# Shaping a minibinder against a pentapeptide repeat protein

The starting design is a 74-residue minibinder that lays two helices across loops of its target, a pentapeptide repeat-containing protein from unclassified Cyanobacteriota.

Starting design: SEEEILRRLEDMLNKIDNIAELAIKSYLDAPIPSDELLRDLIEFIKSLEELKVKKVEKAIEDIEIWRRGGTPSQ

Target: MVCRQVREPLLAVPDAPKFQFADADFSSIEFEEANLSNSNISGANFSNANLKKSNFSSIWNVQGSRPNFQGANLRESNLTNAGLTNVILVNAQLQNANLLQNAQLFSANLSDANLQNANSFGATLTNTKTMNADFSGA

Predicted starting complex, target first:
């Protein structure tokens, strides 16, 4: 028997990421609808990537790493239960993104990010940078 | 230039190959490699191969546009 994190309780699966993408370079990739759920993205570079409608649910980010989503298109993406602590989301497009079920954005940098109509209710935004971020409808 | 287009294509294809390698290694190193994980791996690899095809097609298109822009086109 294996336990999942609280975000997906009651499923007997290994308590390990599905894919290990630590420090992987996804920069500028045009990979709409990518399925990266339950993957370790610690230190990964998604800068300027087009990840519209991609699945980032329950992604893992180890303490001390800063995944980079600067300028990324994350519109309509699934970020439920995502571990986004310390992530760089400067200029990221997150319109209509889903951050339900305690997405963790502690110390994230959301400067100039667009979160219009994102479902951010219940997300942890403690100690975030939000200069010029747009939370309209969020 | 065509050289810049082809160099950027090469860099992107290598990036995609590295991502595919990491996904495959994740499955091979998985403590409990389930049928579901294998299915997820295969779908992910398929999506990367489709992405590679798109990148090659884009590079061909960009070269054709460059060649038209380097001669009087109309």
């Amino acid at each position: 028997m294996v336990c999942r994190q609280v975000r997906e309780p009651l499923l007997a699966v290994p308590d390990a990421p599905k894919f290990q993408f630590a420090d992987a370079d996804f920069s500028s990739i045009e990979f709409e609808e990518a399925n990266l759920s339950n993957s370790n993205i610690s230190g990964a570079n998604f800068s300027n990537a087009n990840l519209k409608k991609s699945n980032f649910s329950s992604i893992w980010n180890v303490q001390g790493s800063r995944p980079n989503f600067q300028g990324a298109n994350l519109r309509e993406s699934n970020l439920t239960n995502a571990g986004l602590t310390n992530v760089i989301l400067v200029n990221a497009q997150l319109q209509n993104a889903n951050l339900l079920q305690n997405a963790q954005l502690f110390s994230a940098n959301l400067s100039d990010a667009n979160l219009q109509n994102a479902n951010s209710f219940g997300a942890t935004l403690t100690n975030t940078k939000t200069m010029n971020a747009d939370f309209s409808g969020a | 230039s065509e050289e810049e287009i082809l160099r950027r294509l090469e860099d992107m294809l290598n990036k995609i190959d590295n991502i595919a390698e990491l996904a495959i290694k994740s499955y091979l190193d998985a403590p409990i490699p389930s049928d579901e994980l294998l299915r997820d791996l295969i779908e992910f690899i398929k999506s990367l191969e489709e992405l590679k095809v798109k990148k090659v097609e884009k590079a061909i298109e960009d070269i054709e546009i460059w060649r038209r822009g380097g001669t009087p086109s109309q």

On the binder's first helix, I19, L22 and A23 cover target F19, F21, A24 and F26, flanked by hydrogen bonds from binder K15 and S26. The second helix runs from target K18 to I29 and F31, with binder F44 in between.

All structures and binding effects here are computed predictions, not experimental findings. Each round mutates the baseline, the best design so far, and mutations always refer to the binder.

## The polar contacts of the first helix

Round 1: What does K15N+S26T+L51I do?

Prediction: The modelled interaction gets much weaker. Binder K15 forms a salt bridge with target D25 and hydrogen bonds with target S27, whereas the shorter asparagine only grazes D25. Binder I51 keeps target F31 but loses I29, and T26 preserves the serine's contacts. The losses at 15 and 51 are plausible causes, though neither is isolated.

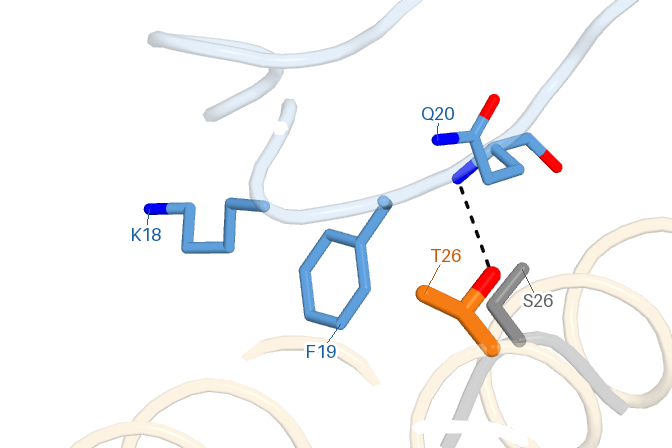
S26T beside target K18, F19 and Q20, with the old side chain gray, the new one orange and target residues blue. Each close-up shows one of several predicted models, with close polar atoms joined by dashes; only those that persist from model to model count as bonds in the text.

Round 2: What about S26Q alone?

Prediction: It is predicted to diminish binding sharply. The serine rests against target F19 and Q20 and hydrogen bonds to the Q20 backbone. With glutamine, the binder cannot be placed reliably. This close approach to the backbone may leave little room for a longer side chain.

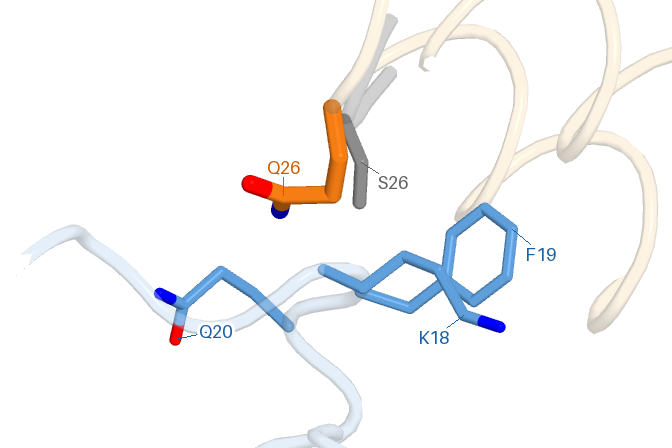
S26Q with target K18, F19 and Q20.

Round 3: How does K15H fare?

Prediction: The modelled interaction gets weaker. Histidine touches target D25 and F26 and hydrogen bonds to the D25 backbone, but gives up the salt bridge and the bonds to target S27. Shorter and mostly uncharged, it seems a poor substitute for lysine here.

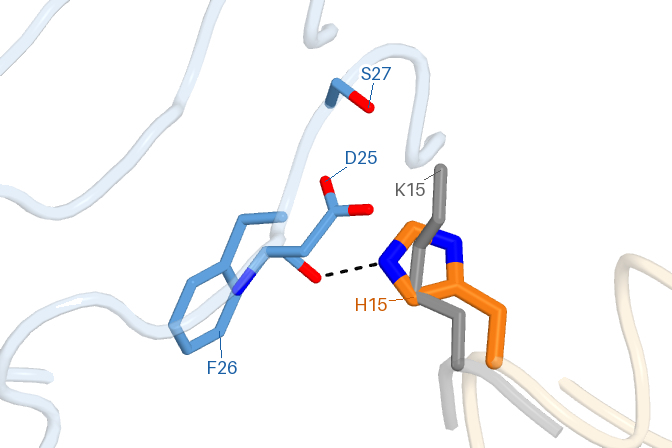
K15H with target D25, F26 and S27.

## The phenylalanine patch and its edges

Round 4: What follows from F44Y+L48F?

Prediction: Binding is expected to diminish greatly. Binder F44 nestles among target F19, F21, F31 and L36. Tyrosine loses F31 while gaining hydrogen bonds to the backbone of target N35 and L36. Binder F48 keeps the leucine's contact with F31, and binder L37 and D40 now reach target F19. Despite these additions, a buried hydroxyl or the extra bulk may disturb the fit.

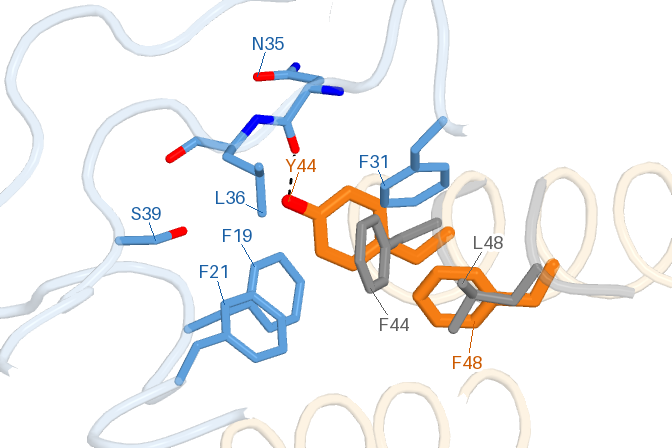
F44Y+L48F among target F19, F21, F31, N35 and L36.

Round 5: Where does L22N+L51F lead?

Prediction: It weakens the modelled interaction. Position 22 keeps target F21 but loses A24, and position 51 trades target I29 for E30 while staying on F31. The salt bridge from binder K15 to target D25 also disappears. Both leucines probably offer nonpolar packing that their replacements do not match.

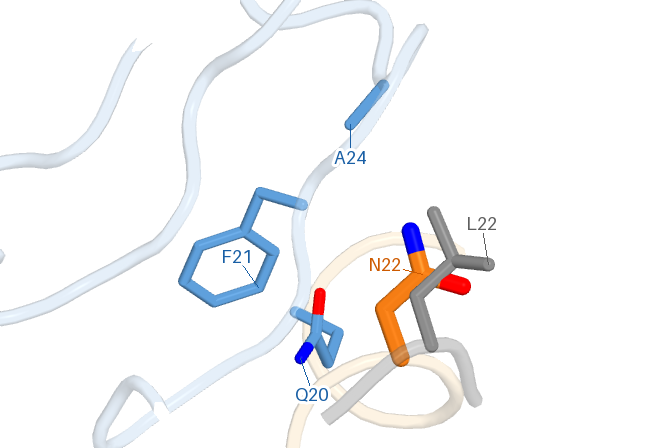
L22N with target Q20, F21 and A24.

Round 6: What is the effect of I19L+S47E?

Prediction: The pair is predicted to diminish binding. Leucine meets target F21 and F26 just as isoleucine does. Binder S47 lies against target F31, while glutamate only brushes F31 and N35. A charge beside that ring may be unwelcome, although the altered shape at 19 could also matter.

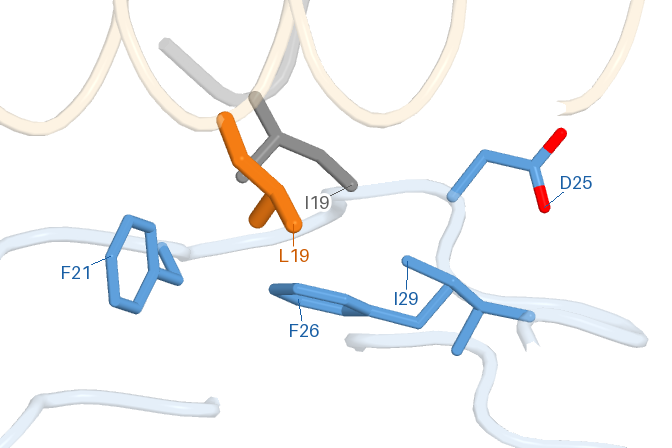
I19L with target F21, D25, F26 and I29.

Round 7: What happens with I19F+A23R+L37A?

Prediction: The modelled interaction becomes far weaker. In the baseline, binder I19 and A23 sit against the target's phenylalanines and L37 against target K18. The variant has no dependable bound arrangement, so its contacts are unknown. Crowding at 19, a buried charge at 23 and lost packing at 37 are all possible.

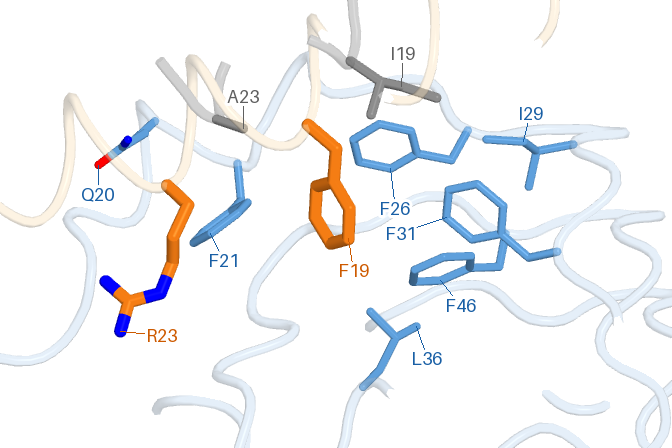
I19F+A23R with target Q20, F21, F26, I29 and F31.

Round 8: How does I19M alone compare?

Prediction: It is predicted to boost binding, and this variant replaces the starting design as the baseline. Methionine keeps target F21 and F26 and also reaches F31, probably because its chain is longer and more flexible. Binder M12 picks up target E30. The gain comes even though binder K15 loses its salt bridge and L22 leaves target A24.

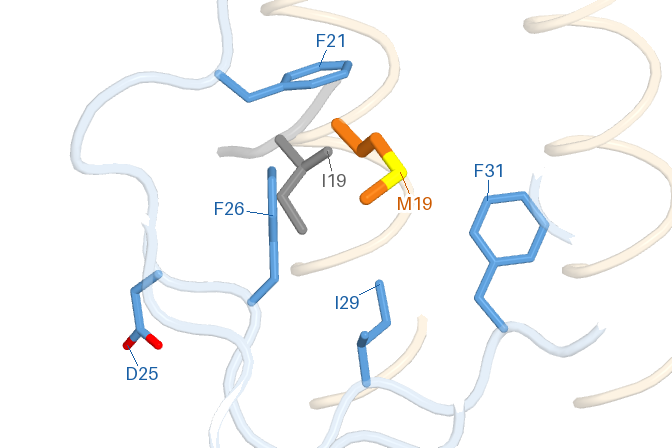
I19M with target F21, F26, I29 and F31.

## Around target K18 and F19

Round 9: What does M19I+L37F+K55E bring?

Prediction: The modelled interaction gets stronger, and all three mutations enter the baseline. Binder F37 spans target K18 and F19, where leucine meets only K18, and binder D40 gains a salt bridge to K18. Binder K15 and L22 settle back against target D25 and A24, respectively.

In exchange, the restored isoleucine gives up target F31, position 55 loses its salt bridge and backbone hydrogen bond with target E30, and binder M12 leaves E30 too. A better fit around K18 may outweigh these losses, but no single mutation can be credited.

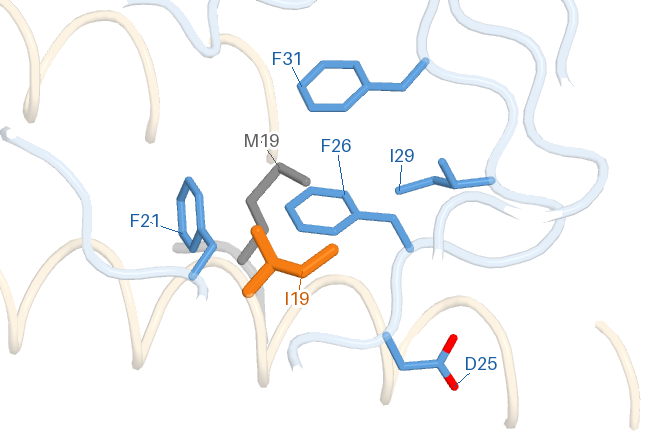
M19I with target F21, F26, I29 and F31.

Round 10: What comes of I32E+E36Q?

Prediction: Computed binding is essentially unchanged, and the baseline stays. Position 32, in a binder loop, has no lasting target contact with either side chain. Binder E36 forms a salt bridge with target K18, which glutamine merely skims. That bridge may be dispensable, or the loop mutation may offset its loss.

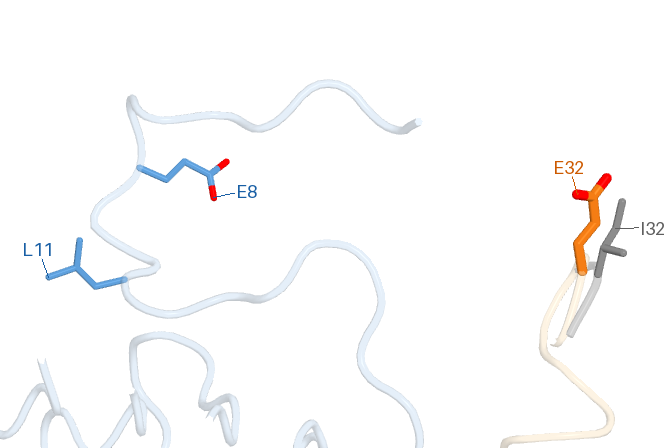
I32E with target E8 and L11.

Round 11: And A23M+I32M?

Prediction: Together they are predicted to diminish binding. Binder M23 touches target F19 and F21 as alanine does, but binder I19 loses F21 and binder F44 loses both rings. Position 32 still makes no steady contact. The larger residue at 23 seems to pry its neighbors off the patch.

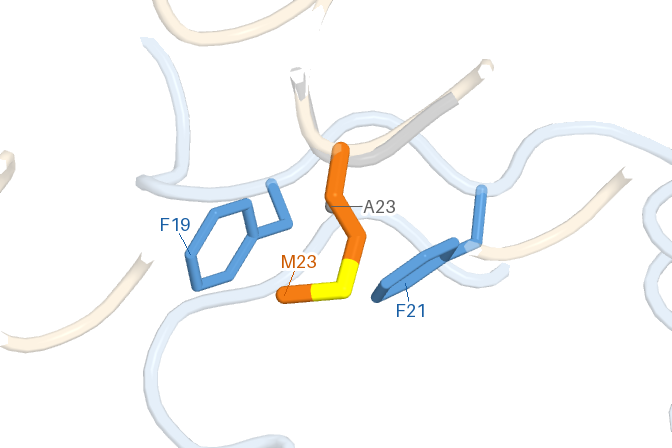
A23M with target F19 and F21.

Round 12: How does the design respond to D40E+E61R?

Prediction: The modelled interaction holds about level, and neither mutation is kept. Glutamate at 40 retains the salt bridge to target K18 and adds some packing against it, suggesting that either acid serves. Position 61 does not engage the target before or after.

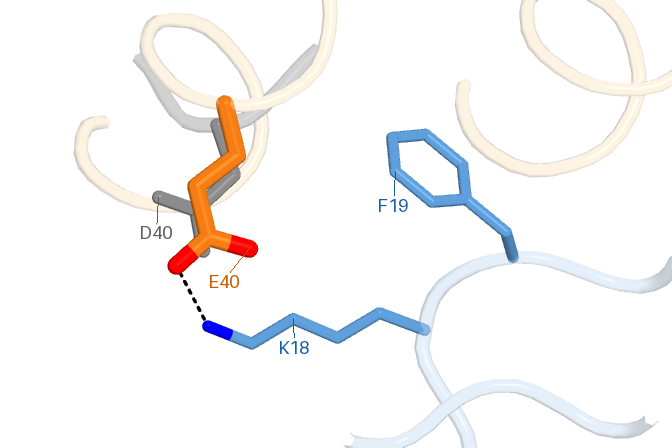
D40E with target K18 and F19.

## The helix faces and the connecting loop

Round 13: What results from K15R+I16V+L41E?

Prediction: Expected binding diminishes steeply. In the baseline, binder K15 hydrogen bonds to target S27, I16 lightly brushes target I29, and L41 leans on target F19. No trustworthy placement emerges for the variant. Putting a charge against F19 is a likely cost, though the other mutations may contribute.

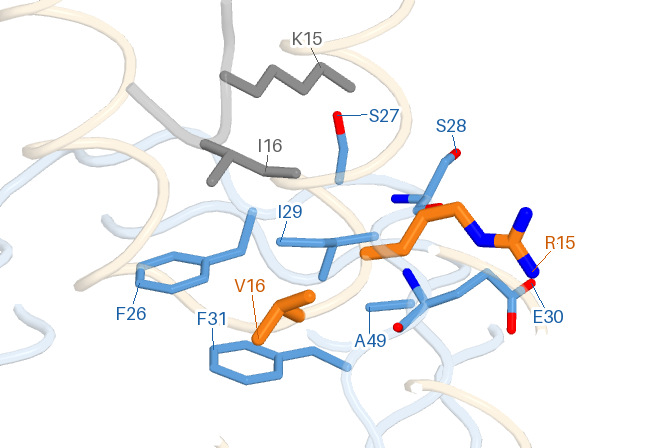
K15R+I16V, laid onto the earlier design's pose, with target F26, S27, S28 and I29.

Round 14: How does I19Y+F37W+F44Y turn out?

Prediction: The modelled interaction gets much weaker. Between them, the three original residues cover target K18, L36 and the phenylalanine patch. The variant's position is too uncertain to read contacts from. Each replacement adds bulk and a polar group, which this snug, oily surface may not accommodate.

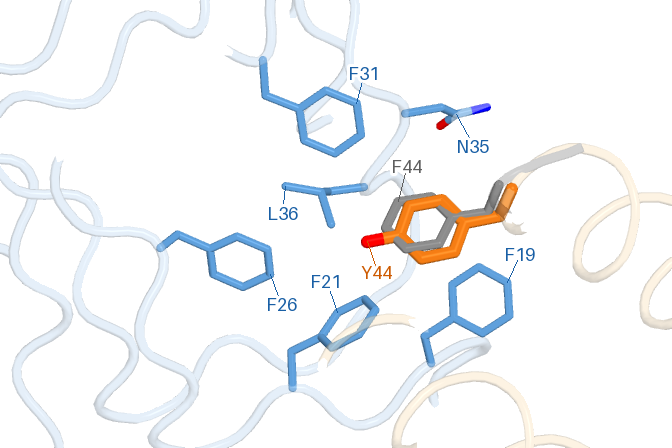
F44Y among target F19, F21, F26, F31, N35 and L36.

Round 15: What happens with I32E+V53P?

Prediction: The pair is predicted to boost binding and joins the baseline. Neither position is in regular contact with the target, before or after, so contacts do not explain the result. Proline restricts the backbone and glutamate suits an exposed loop, so an effect on the binder's own shape is conceivable.

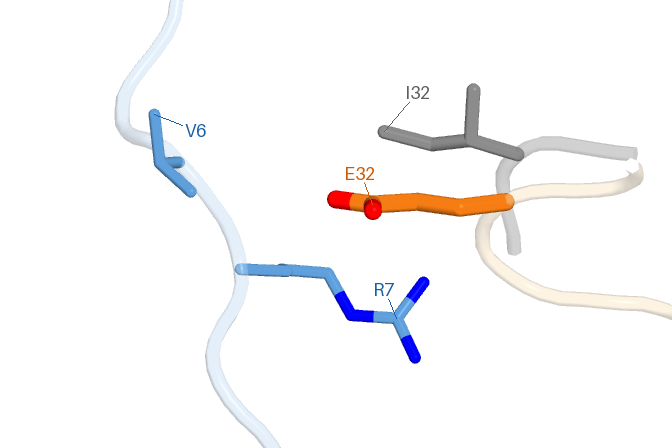
I32E, with the old binder laid onto the new pose, alongside target V6 and R7.

Round 16: What does L22I do?

Prediction: Modelled binding stays about the same, and leucine is retained. Isoleucine keeps target F21 but loses A24, while binder K15 gains contact with target F26. These small shifts may balance out.

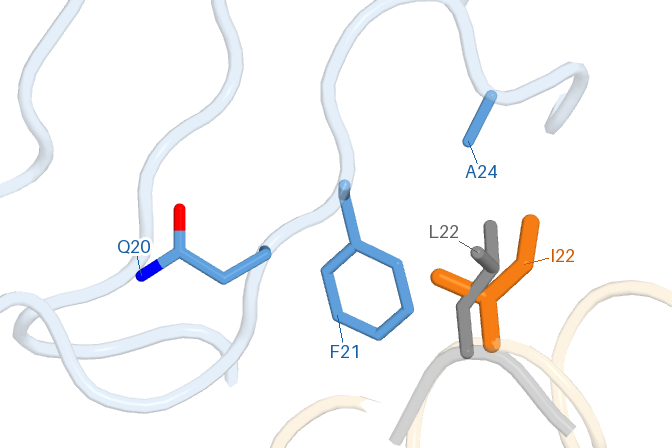
L22I with target Q20, F21 and A24.

## The interface as a whole

The best design comes from round 15 and differs from the start by I32E+L37F+V53P+K55E. Its modelled interaction is much stronger than the starting design's, and its interface is predicted with confidence.

Final design: SEEEILRRLEDMLNKIDNIAELAIKSYLDAPEPSDEFLRDLIEFIKSLEELKPKEVEKAIEDIEIWRRGGTPSQ

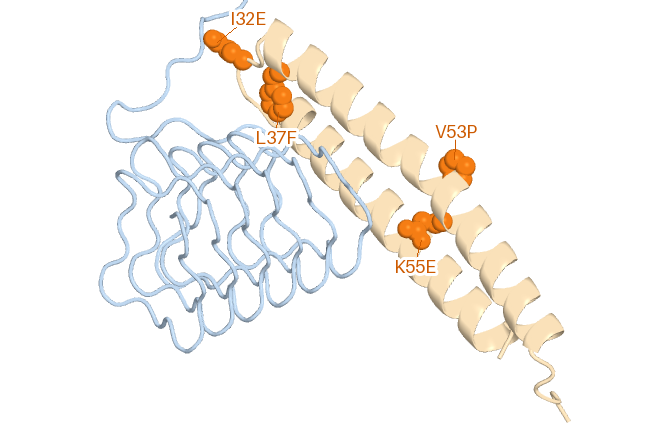
The whole final complex, with the target pale blue, the binder pale orange and side chains that differ from the start as orange spheres.

What does this target want from a binder?

The predictions favor a closely fitted nonpolar face over target F19, F21, F26 and F31. On the binder, that means phenylalanine at 44, isoleucine or methionine at 19, a small alanine at 23, leucine or isoleucine at 22, and leucines at 41, 48 and 51.

At the rim, they favor binder K15 for target D25 and S27, a compact serine at 26 for the target Q20 backbone, and an acid at 40 for target K18. Phenylalanine at 37 appears to suit target K18 and F19, although it succeeds only alongside other mutations.

They disfavor histidine at 15 and glutamine at 26. Judging from combined mutations, it also seems best to avoid charges at 23, 41 and 47, extra bulk at 23, aromatic rings at 19 and tyrosine at 44.